Mutating a nanobody against a bleomycin resistance protein

The target was a bleomycin resistance protein from Alphaproteobacteria.

Target sequence: MLISTCGILPVRDLDVTAEFYTKLGFKETGRWTGSGYLIMVMDTVEVHFAHNPENDPATSQCAIYIRTDDVDTLSAHIETLGIPAEGFPRFKPAEDKSWEMRELHLLDPDGNLLRIGQFM

Starting nanobody, numbered sequentially along the chain: EVQLVESGGGLVQAGGSLRLSCAASGSLSDILTIGWYRQAPGKQRVVVASIHSDGSIYYSNSVKGRFTISRDNAKNTVYLQMNSLKPEDTAVYYCWLFKGNGKGYWGQGTQVTVSS

Here is the predicted structure of the unmutated complex.
Amino acid sequence: MLISTCGILPVRDLDVTAEFYTKLGFKETGRWTGSGYLIMVMDTVEVHFAHNPENDPATSQCAIYIRTDDVDTLSAHIETLGIPAEGFPRFKPAEDKSWEMRELHLLDPDGNLLRIGQFM
Amino acid sequence: EVQLVESGGGLVQAGGSLRLSCAASGSLSDILTIGWYRQAPGKQRVVVASIHSDGSIYYSNSVKGRFTISRDNAKNTVYLQMNSLKPEDTAVYYCWLFKGNGKGYWGQGTQVTVSS
Repeated sequence: MLISTCGILPVRDLDVTAEFYTKLGFKETGRWTGSGYLIMVMDTVEVHFAHNPENDPATSQCAIYIRTDDVDTLSAHIETLGIPAEGFPRFKPAEDKSWEMRELHLLDPDGNLLRIGQFM
Repeated sequence: EVQLVESGGGLVQAGGSLRLSCAASGSLSDILTIGWYRQAPGKQRVVVASIHSDGSIYYSNSVKGRFTISRDNAKNTVYLQMNSLKPEDTAVYYCWLFKGNGKGYWGQGTQVTVSS
């Protein structure tokens, strides 16, 4: 029986990443600076980060999909952070999608895409 | 459980000032952000200003330089000082609070009406 899965996202600077994800509501639960590894958790959602100083946000193809039972509350919170609509990071507030999901889209400073969705 | 009670709304002439207050009570540990949204007639609710747990402050471009958000932790109260009010600022203003457990809370709203 498989139990869970999590993303491992490349990032240029673990401190910048930890600060960004903390503002979203994640909490740091582990860090191994010598290995360049960071673990952050919000609710039951666990995301890992691997240090890659050569990462280029503009060419990133990394994405994770997060399911939530309340995308509108998260979208309202993230809106208060003042993240712009273009660049890295960037934020698109929750909206209905044609595949019967209501989703917000967030790029972190390293260009990793978080798609956070709620079934309609 | 968190309760938010707004006060200070009302009718004011263009160019005038108002100060909104939001008194917070209940389980107030682990607050990530507290601030103000507004909703104009027929429009979506949009952020006005917020204070984050690290002390940083955000203002929307439409209010920057005219509105000031502040917080009195001893009274568990957040304020919005609104100066140089315009008819476009007419809206219901809502206090908003978000906690680290993923829960968000809205106040009931207070009407601000700016007459020309």

All structures and binding effects described here were predicted by computation, and none was measured.

The first variant changed Tyr58 to Asn in the nanobody's CDR2 and was a better predicted binder than the starting sequence. The tyrosine had rested against Gly82 in a target loop, whereas the asparagine formed a hydrogen bond to the backbone of the target's Thr80, near the end of a helix. A short amide probably suited this spot because backbone groups at helix ends often lack partners. This variant became the parent sequence.

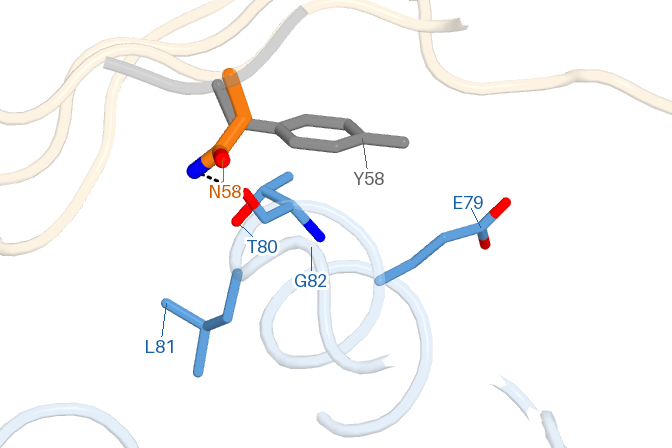
Tyr58 to Asn beside target residues Glu79, Thr80, Leu81 and Gly82, with the old side chain gray, the new one orange and the target's residues blue. Each close-up shows one of several predicted models, with close polar atoms joined by dashes; the discussion ignores those that don't recur across predictions.

Mutating Thr33 to Asp in CDR1 gave a poorer predicted binder. In the parent sequence the threonine lay against the target's Thr80, and the aspartate kept that contact while adding a hydrogen bond to the target's His77. The nanobody's His52 and Asn58 also gained hydrogen bonds, to Thr80 and the Leu81 backbone respectively. These gains did not explain the result, although the cost of taking a charged group out of water may have outweighed them. Thr33 was retained.

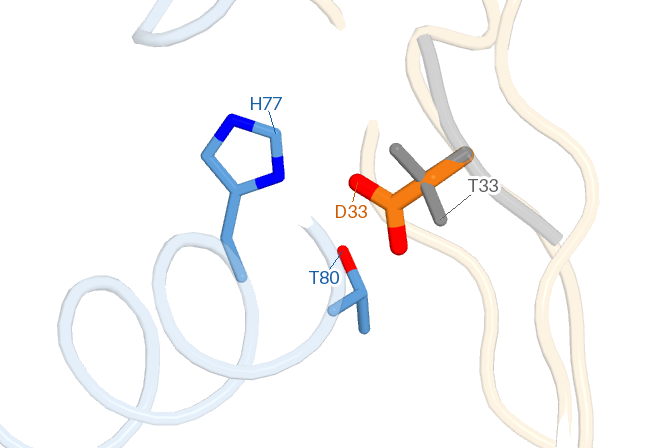
Thr33 to Asp, shown with the target's His77 and Thr80.

With His52 to Leu in CDR2, the variant was about as good a predicted binder as the parent sequence. The histidine had only been leaning on the target's Leu81, and leucine did the same, while the nanobody's Thr33 picked up contact with the target's His77. One side chain apparently stood in for the other in a simple packing role. The mutation was not adopted.

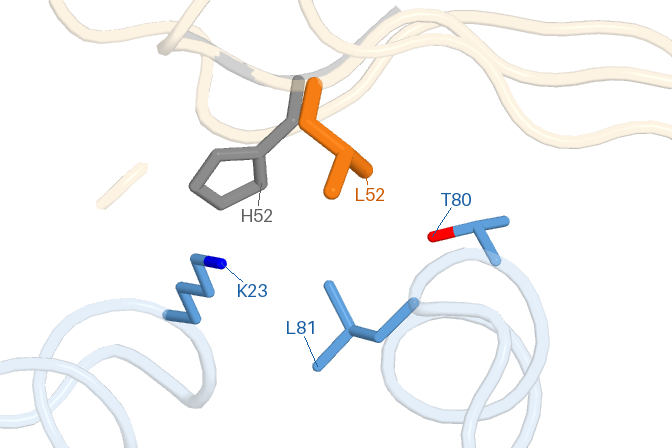
His52 to Leu, shown with the target's Lys23, Thr80 and Leu81.

Thr33 to Asp combined with Ser50 to Ala in CDR2 produced a better predicted binder. Asp33 now hydrogen-bonded to both His77 and Thr80 of the target. Ala50 still sat against Thr80 but gave up the serine's hydrogen bond to its backbone. In the nanobody framework, Tyr37 gained contact with the target's Glu79, and the Val47 backbone formed a hydrogen bond to that residue. The nanobody's Asp30 and Asp54 lost their salt bridges to the target's Lys27 and Lys23, respectively.

Since the aspartate alone had been unfavorable, removing the serine hydroxyl may have let the helix settle into a position that suited it. Ala50 was never tested alone, however, so the gain could be assigned only to the pair. Both mutations entered the parent sequence.

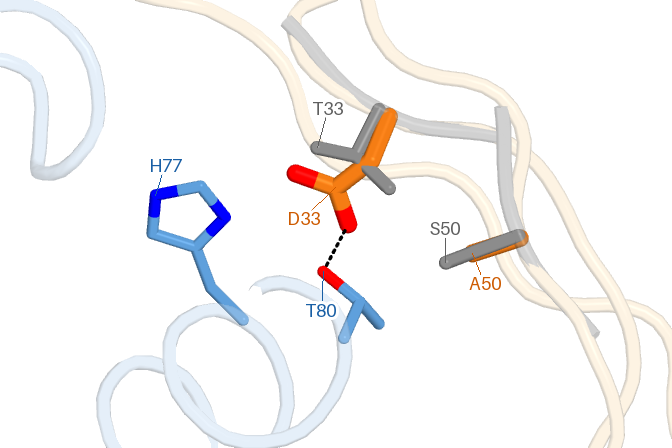
Thr33 to Asp and Ser50 to Ala, shown with the target's His77 and Thr80.

Gly104 to Tyr in CDR3 made the nanobody a far poorer predicted binder. The glycine had only grazed the target's Thr73, and with tyrosine the complex could not be modelled reliably. The ring may have been too bulky, or the loop may have needed a backbone shape that glycine adopts easily. The glycine stayed.

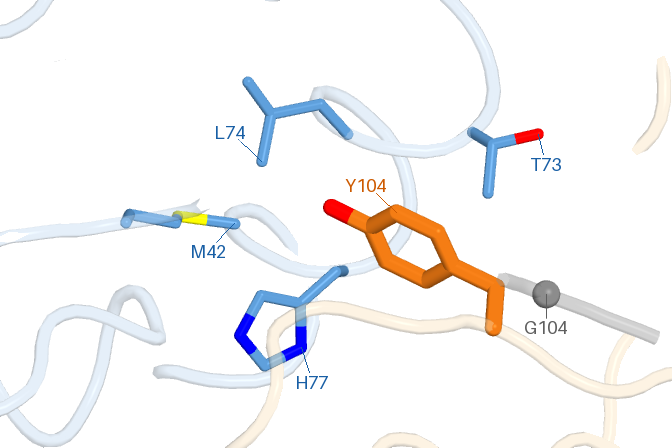
Gly104 to Tyr, shown with the target's Met42, Thr73, Leu74 and His77.

A variant carrying Asp33 to Leu and, in CDR3, Trp96 to Gln was also a much poorer predicted binder, with no dependable binding arrangement. Leucine could not supply the aspartate's hydrogen bonds to the target's His77 and Thr80. Glutamine lacked the broad ring with which tryptophan had covered Thr73, Ala76 and His77 on the target helix. Either loss could have mattered, and neither mutation was kept.

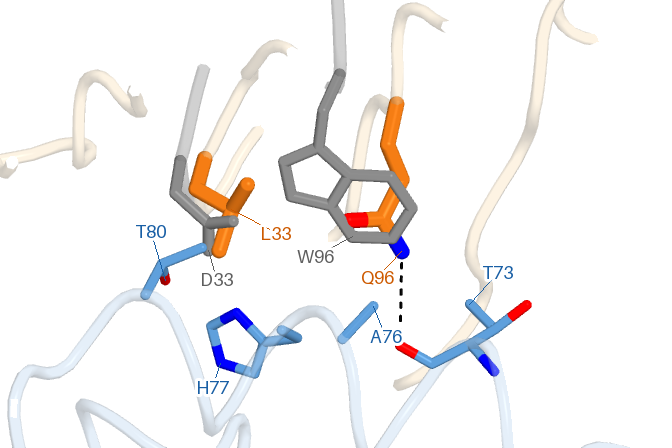
Trp96 to Gln and Asp33 to Leu, shown with the target's Thr73, Ala76, His77 and Thr80.

Changing only Asp33 to His yielded a far poorer predicted binder than the parent sequence, and its placement on the target was uncertain. Histidine can form hydrogen bonds, but it is larger than aspartate and lacks the negative charge. Polarity alone therefore seemed insufficient beside the target's His77 and Thr80, and the aspartate remained.

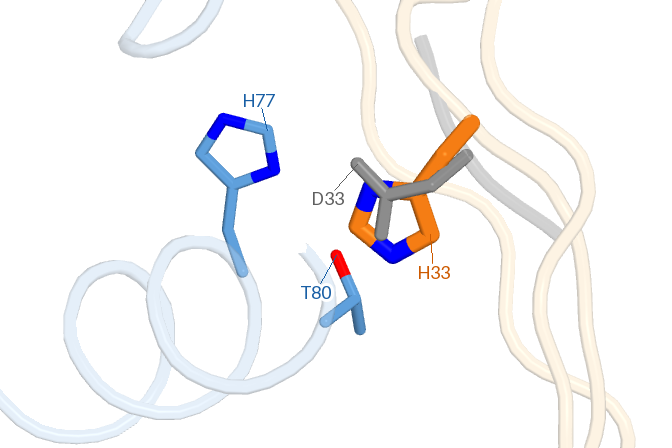
Asp33 to His, shown with the target's His77 and Thr80.

His52 to Leu, tried again now that the parent sequence carried Asp33 and Ala50, gave a poorer predicted binder and was rejected. In this background the histidine hydrogen-bonded to the backbone of the target's Thr80, besides touching Thr80 and Leu81. Leucine preserved the packing but could not make the bond, and a new hydrogen bond from the nanobody's Asn58 to the target's Leu81 backbone evidently did not compensate. The same mutation had been neutral when the histidine merely packed, which suggested that its cost depended on the job the histidine was doing.

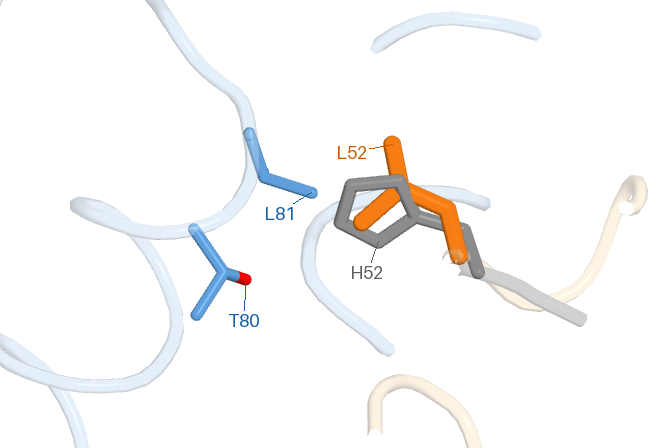
His52 to Leu, shown with the target's Thr80 and Leu81.

Leu32 to Asn in CDR1, together with Gly102 to Thr in CDR3, resulted in a poorer predicted binder. Leu32 had lain against the target's His77, which the asparagine scarcely reached. Gly102 had brushed the target's Thr73, and threonine added only faint contacts with the target's Asp43 and Asp70. Lost nonpolar packing on His77 was a plausible cause, but the two effects were not separated. The parent sequence was unchanged.

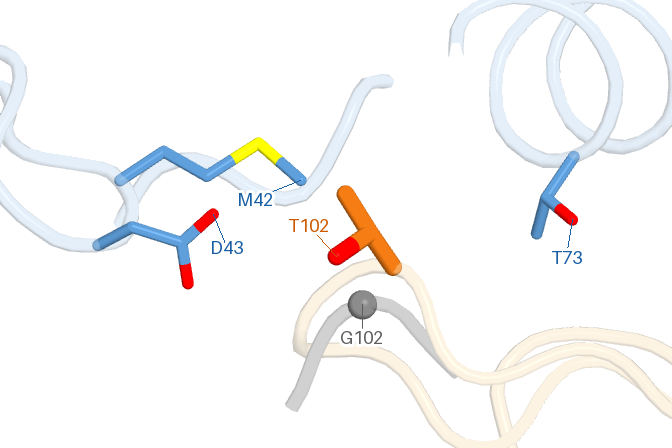
Gly102 to Thr, shown with the target's Met42, Asp43 and Thr73.

On its own, Asp33 to Leu was a far poorer predicted binder, again without a trustworthy model of the complex. Leucine is branched like aspartate but offers no polar atoms to the target's His77 and Thr80, which probably explained the failure. This mutation was thus enough to account for the earlier result with Trp96 to Gln, leaving the effect of that glutamine unknown. Asp33 was kept.

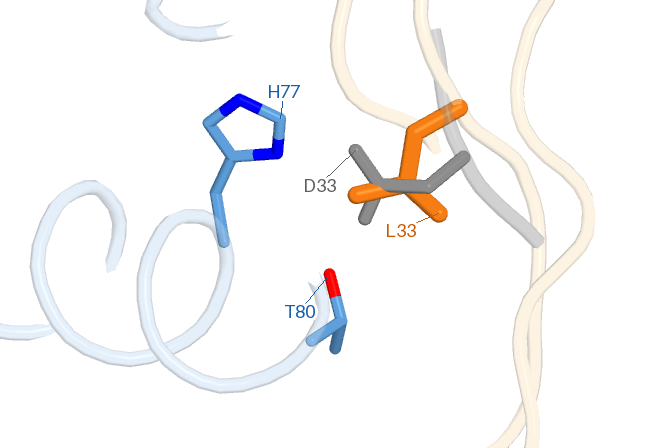
Asp33 to Leu, shown with the target's His77 and Thr80.

Pairing Asp30 to Gln in CDR1 with His52 to Gln led to a poorer predicted binder. Asp30 had been in marginal contact with the target's Lys27, and Gln30 had no lasting partner. Gln52 kept the hydrogen bond to the target's Thr80 backbone, added another to that residue and still touched Leu81, but no longer packed against Thr80. The nanobody's Tyr37 also lost contact with the target's Glu79. Weaker packing or the removed charge may have been responsible, and both mutations were set aside.

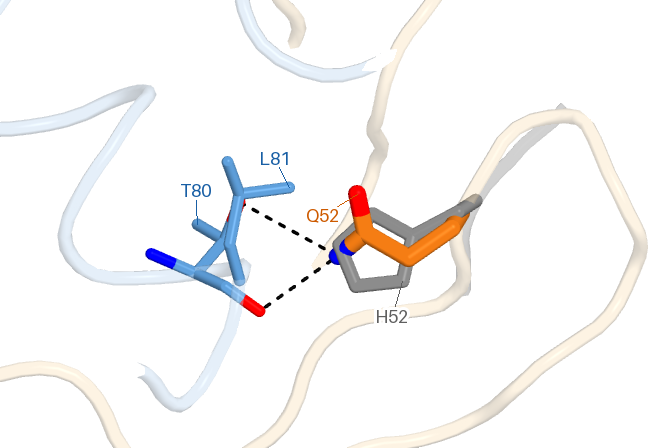
His52 to Gln, shown with the target's Thr80 and Leu81.

The His52 to Tyr variant was a much poorer predicted binder. Tyrosine lay against the target's His77 and Leu81 but lost the histidine's hydrogen bond and packing at Thr80. The nanobody's Tyr37 and Val47 also lost, respectively, their packing and backbone hydrogen bond with the target's Glu79. The larger ring probably shifted the nanobody on the helix, spreading the disturbance to the framework. His52 stayed in place.

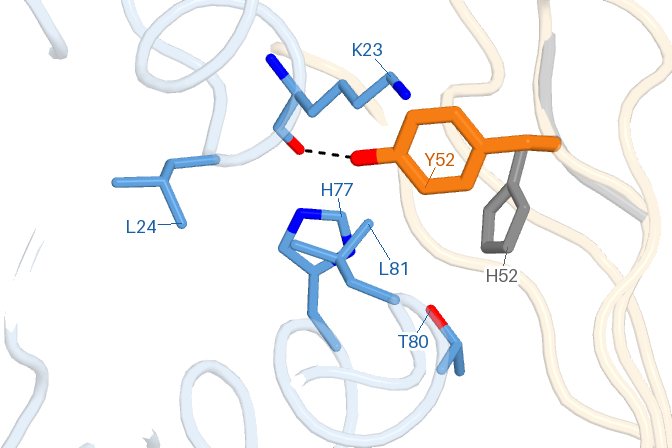
His52 to Tyr, shown with the target's Lys23, Leu24, His77, Thr80 and Leu81.

Replacing a CDR3 ring, Phe98 to His, gave a far poorer predicted binder for which no reliable complex emerged. Phenylalanine had packed against the target's Thr73 and His77, a helical turn apart. Histidine is also flat and aromatic, but it is smaller and more polar, so this surface seemed to need a hydrophobic ring. The phenylalanine was retained.

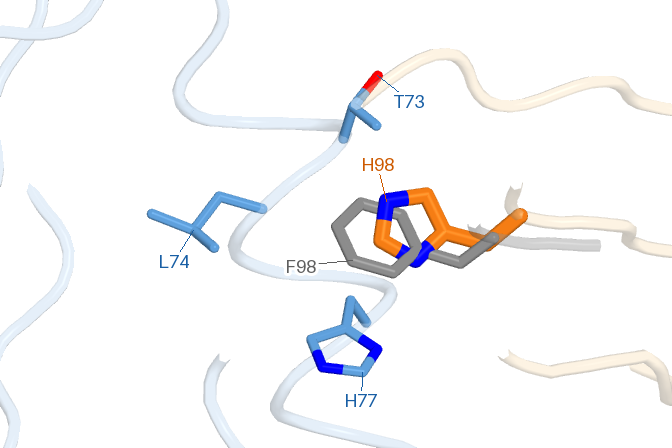
Phe98 to His, shown with the target's Thr73, Leu74 and His77.

Phe98 to Asp with Gly104 to Leu was likewise a far poorer predicted binder, and its position on the target was unresolved. The variant put a charge where the ring had covered the target's Thr73 and His77, and added bulk where glycine had just reached Thr73. Both positions had already proved sensitive, so neither mutation could be blamed alone, and both were discarded.

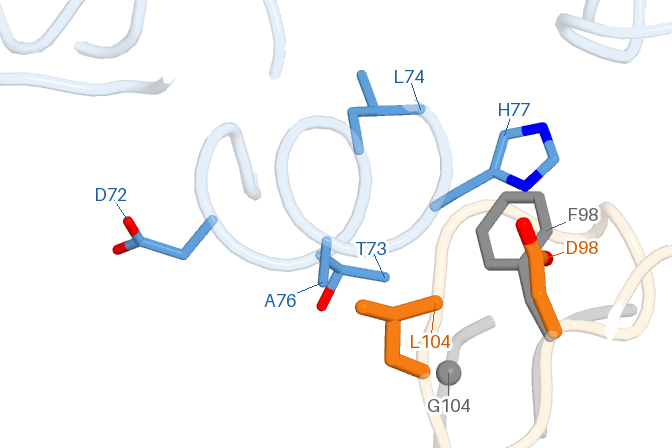
Phe98 to Asp and Gly104 to Leu, with the variant laid onto the parent sequence's pose beside the target's Asp72, Thr73, Leu74, Ala76 and His77.

Gly102 to Ser made a better predicted binder. Where glycine had only skimmed the target's Thr73, serine formed a hydrogen bond to Asp43 in a target loop, and the nanobody's Phe98 gained contact with the target's Leu74. A small hydroxyl side chain is a natural partner for a carboxylate and probably fitted without crowding. Threonine had not made this bond, though it had been tested only alongside another mutation. Ser102 joined the parent sequence.

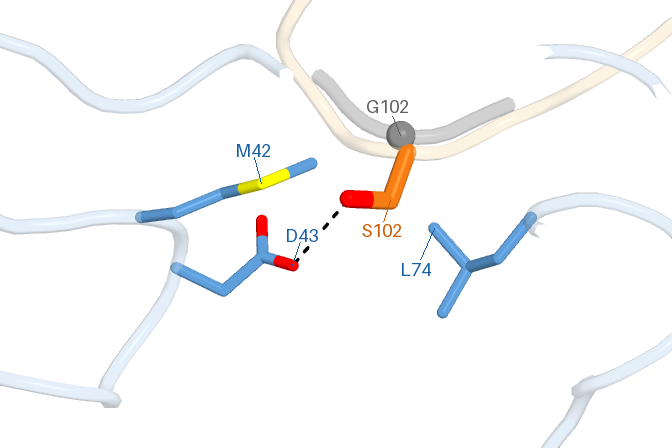
Gly102 to Ser, shown with the target's Met42, Asp43 and Leu74.

After Asp54 to Glu in CDR2, the nanobody was neither a clearly better nor a clearly poorer predicted binder. Both acids made only glancing contact with the target's Lys23, so the longer side chain did not restore the earlier salt bridge. The position seemed peripheral, and Asp54 was left as it was.

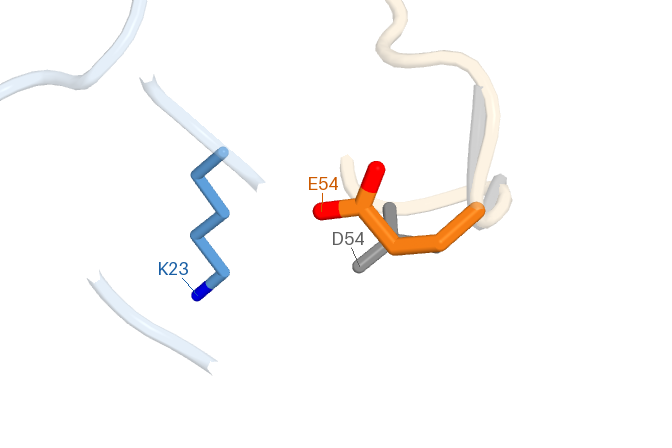
Asp54 to Glu, shown with the target's Lys23.

Asn58 to Gly produced a poorer predicted binder and was not carried forward. Glycine lost the hydrogen bond to the target's Thr80 backbone and made no persistent contact of its own. The nanobody's Tyr37 packing and Val47 backbone hydrogen bond with the target's Glu79 disappeared too. Asparagine's earlier advantage over tyrosine therefore seemed to come from its hydrogen bond and not simply from being smaller.

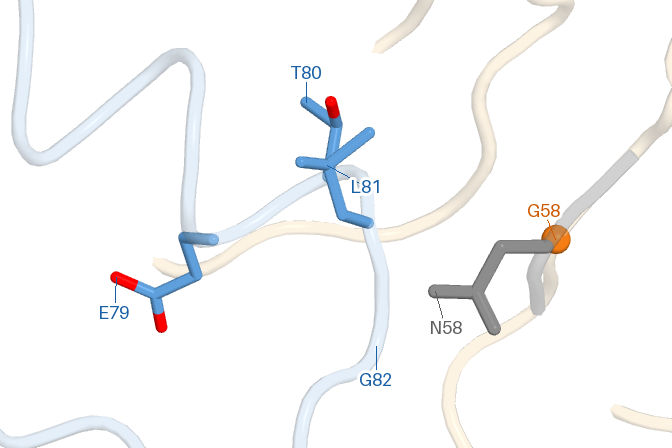
Asn58 to Gly, shown with the target's Glu79, Thr80, Leu81 and Gly82.

The best design overall carried Thr33 to Asp, Ser50 to Ala, Tyr58 to Asn and Gly102 to Ser. It was a far better predicted binder than the starting nanobody, and its interface was modelled with confidence.

Final sequence: EVQLVESGGGLVQAGGSLRLSCAASGSLSDILDIGWYRQAPGKQRVVVAAIHSDGSINYSNSVKGRFTISRDNAKNTVYLQMNSLKPEDTAVYYCWLFKGNSKGYWGQGTQVTVSS

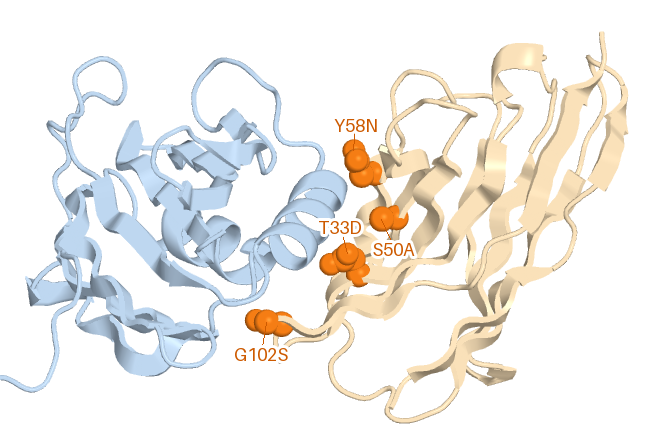
The whole final complex, with the target pale blue, the nanobody pale orange and the side chains that differ from the start as orange spheres.

The predictions favored a binder that gripped the target helix from Thr73 to Leu81. Toward its start, the nanobody's Leu32, Trp96 and Phe98 supplied hydrophobic cover over the target's Thr73, Leu74, Ala76 and His77, with the clearest evidence for Phe98. Toward its end, compact polar side chains were preferred: the nanobody's Asp33, accompanied by Ala50, bonded to the target's His77 and Thr80, while His52 and Asn58 bonded to the Thr80 backbone. Framework residues Tyr37 and Val47 held the target's Ala76, Glu79 and Thr80, and the nanobody's small Ser102 reached the target's Asp43. Salt bridges to the target's Lys23 and Lys27 appeared dispensable.

In the nanobody, the predictions argued against leucine or histidine at position 33, aspartate there while Ser50 remained, a larger ring or loss of the hydrogen bond at 52, removal of the amide at 58, polar replacements at 98 and bulky side chains at 104.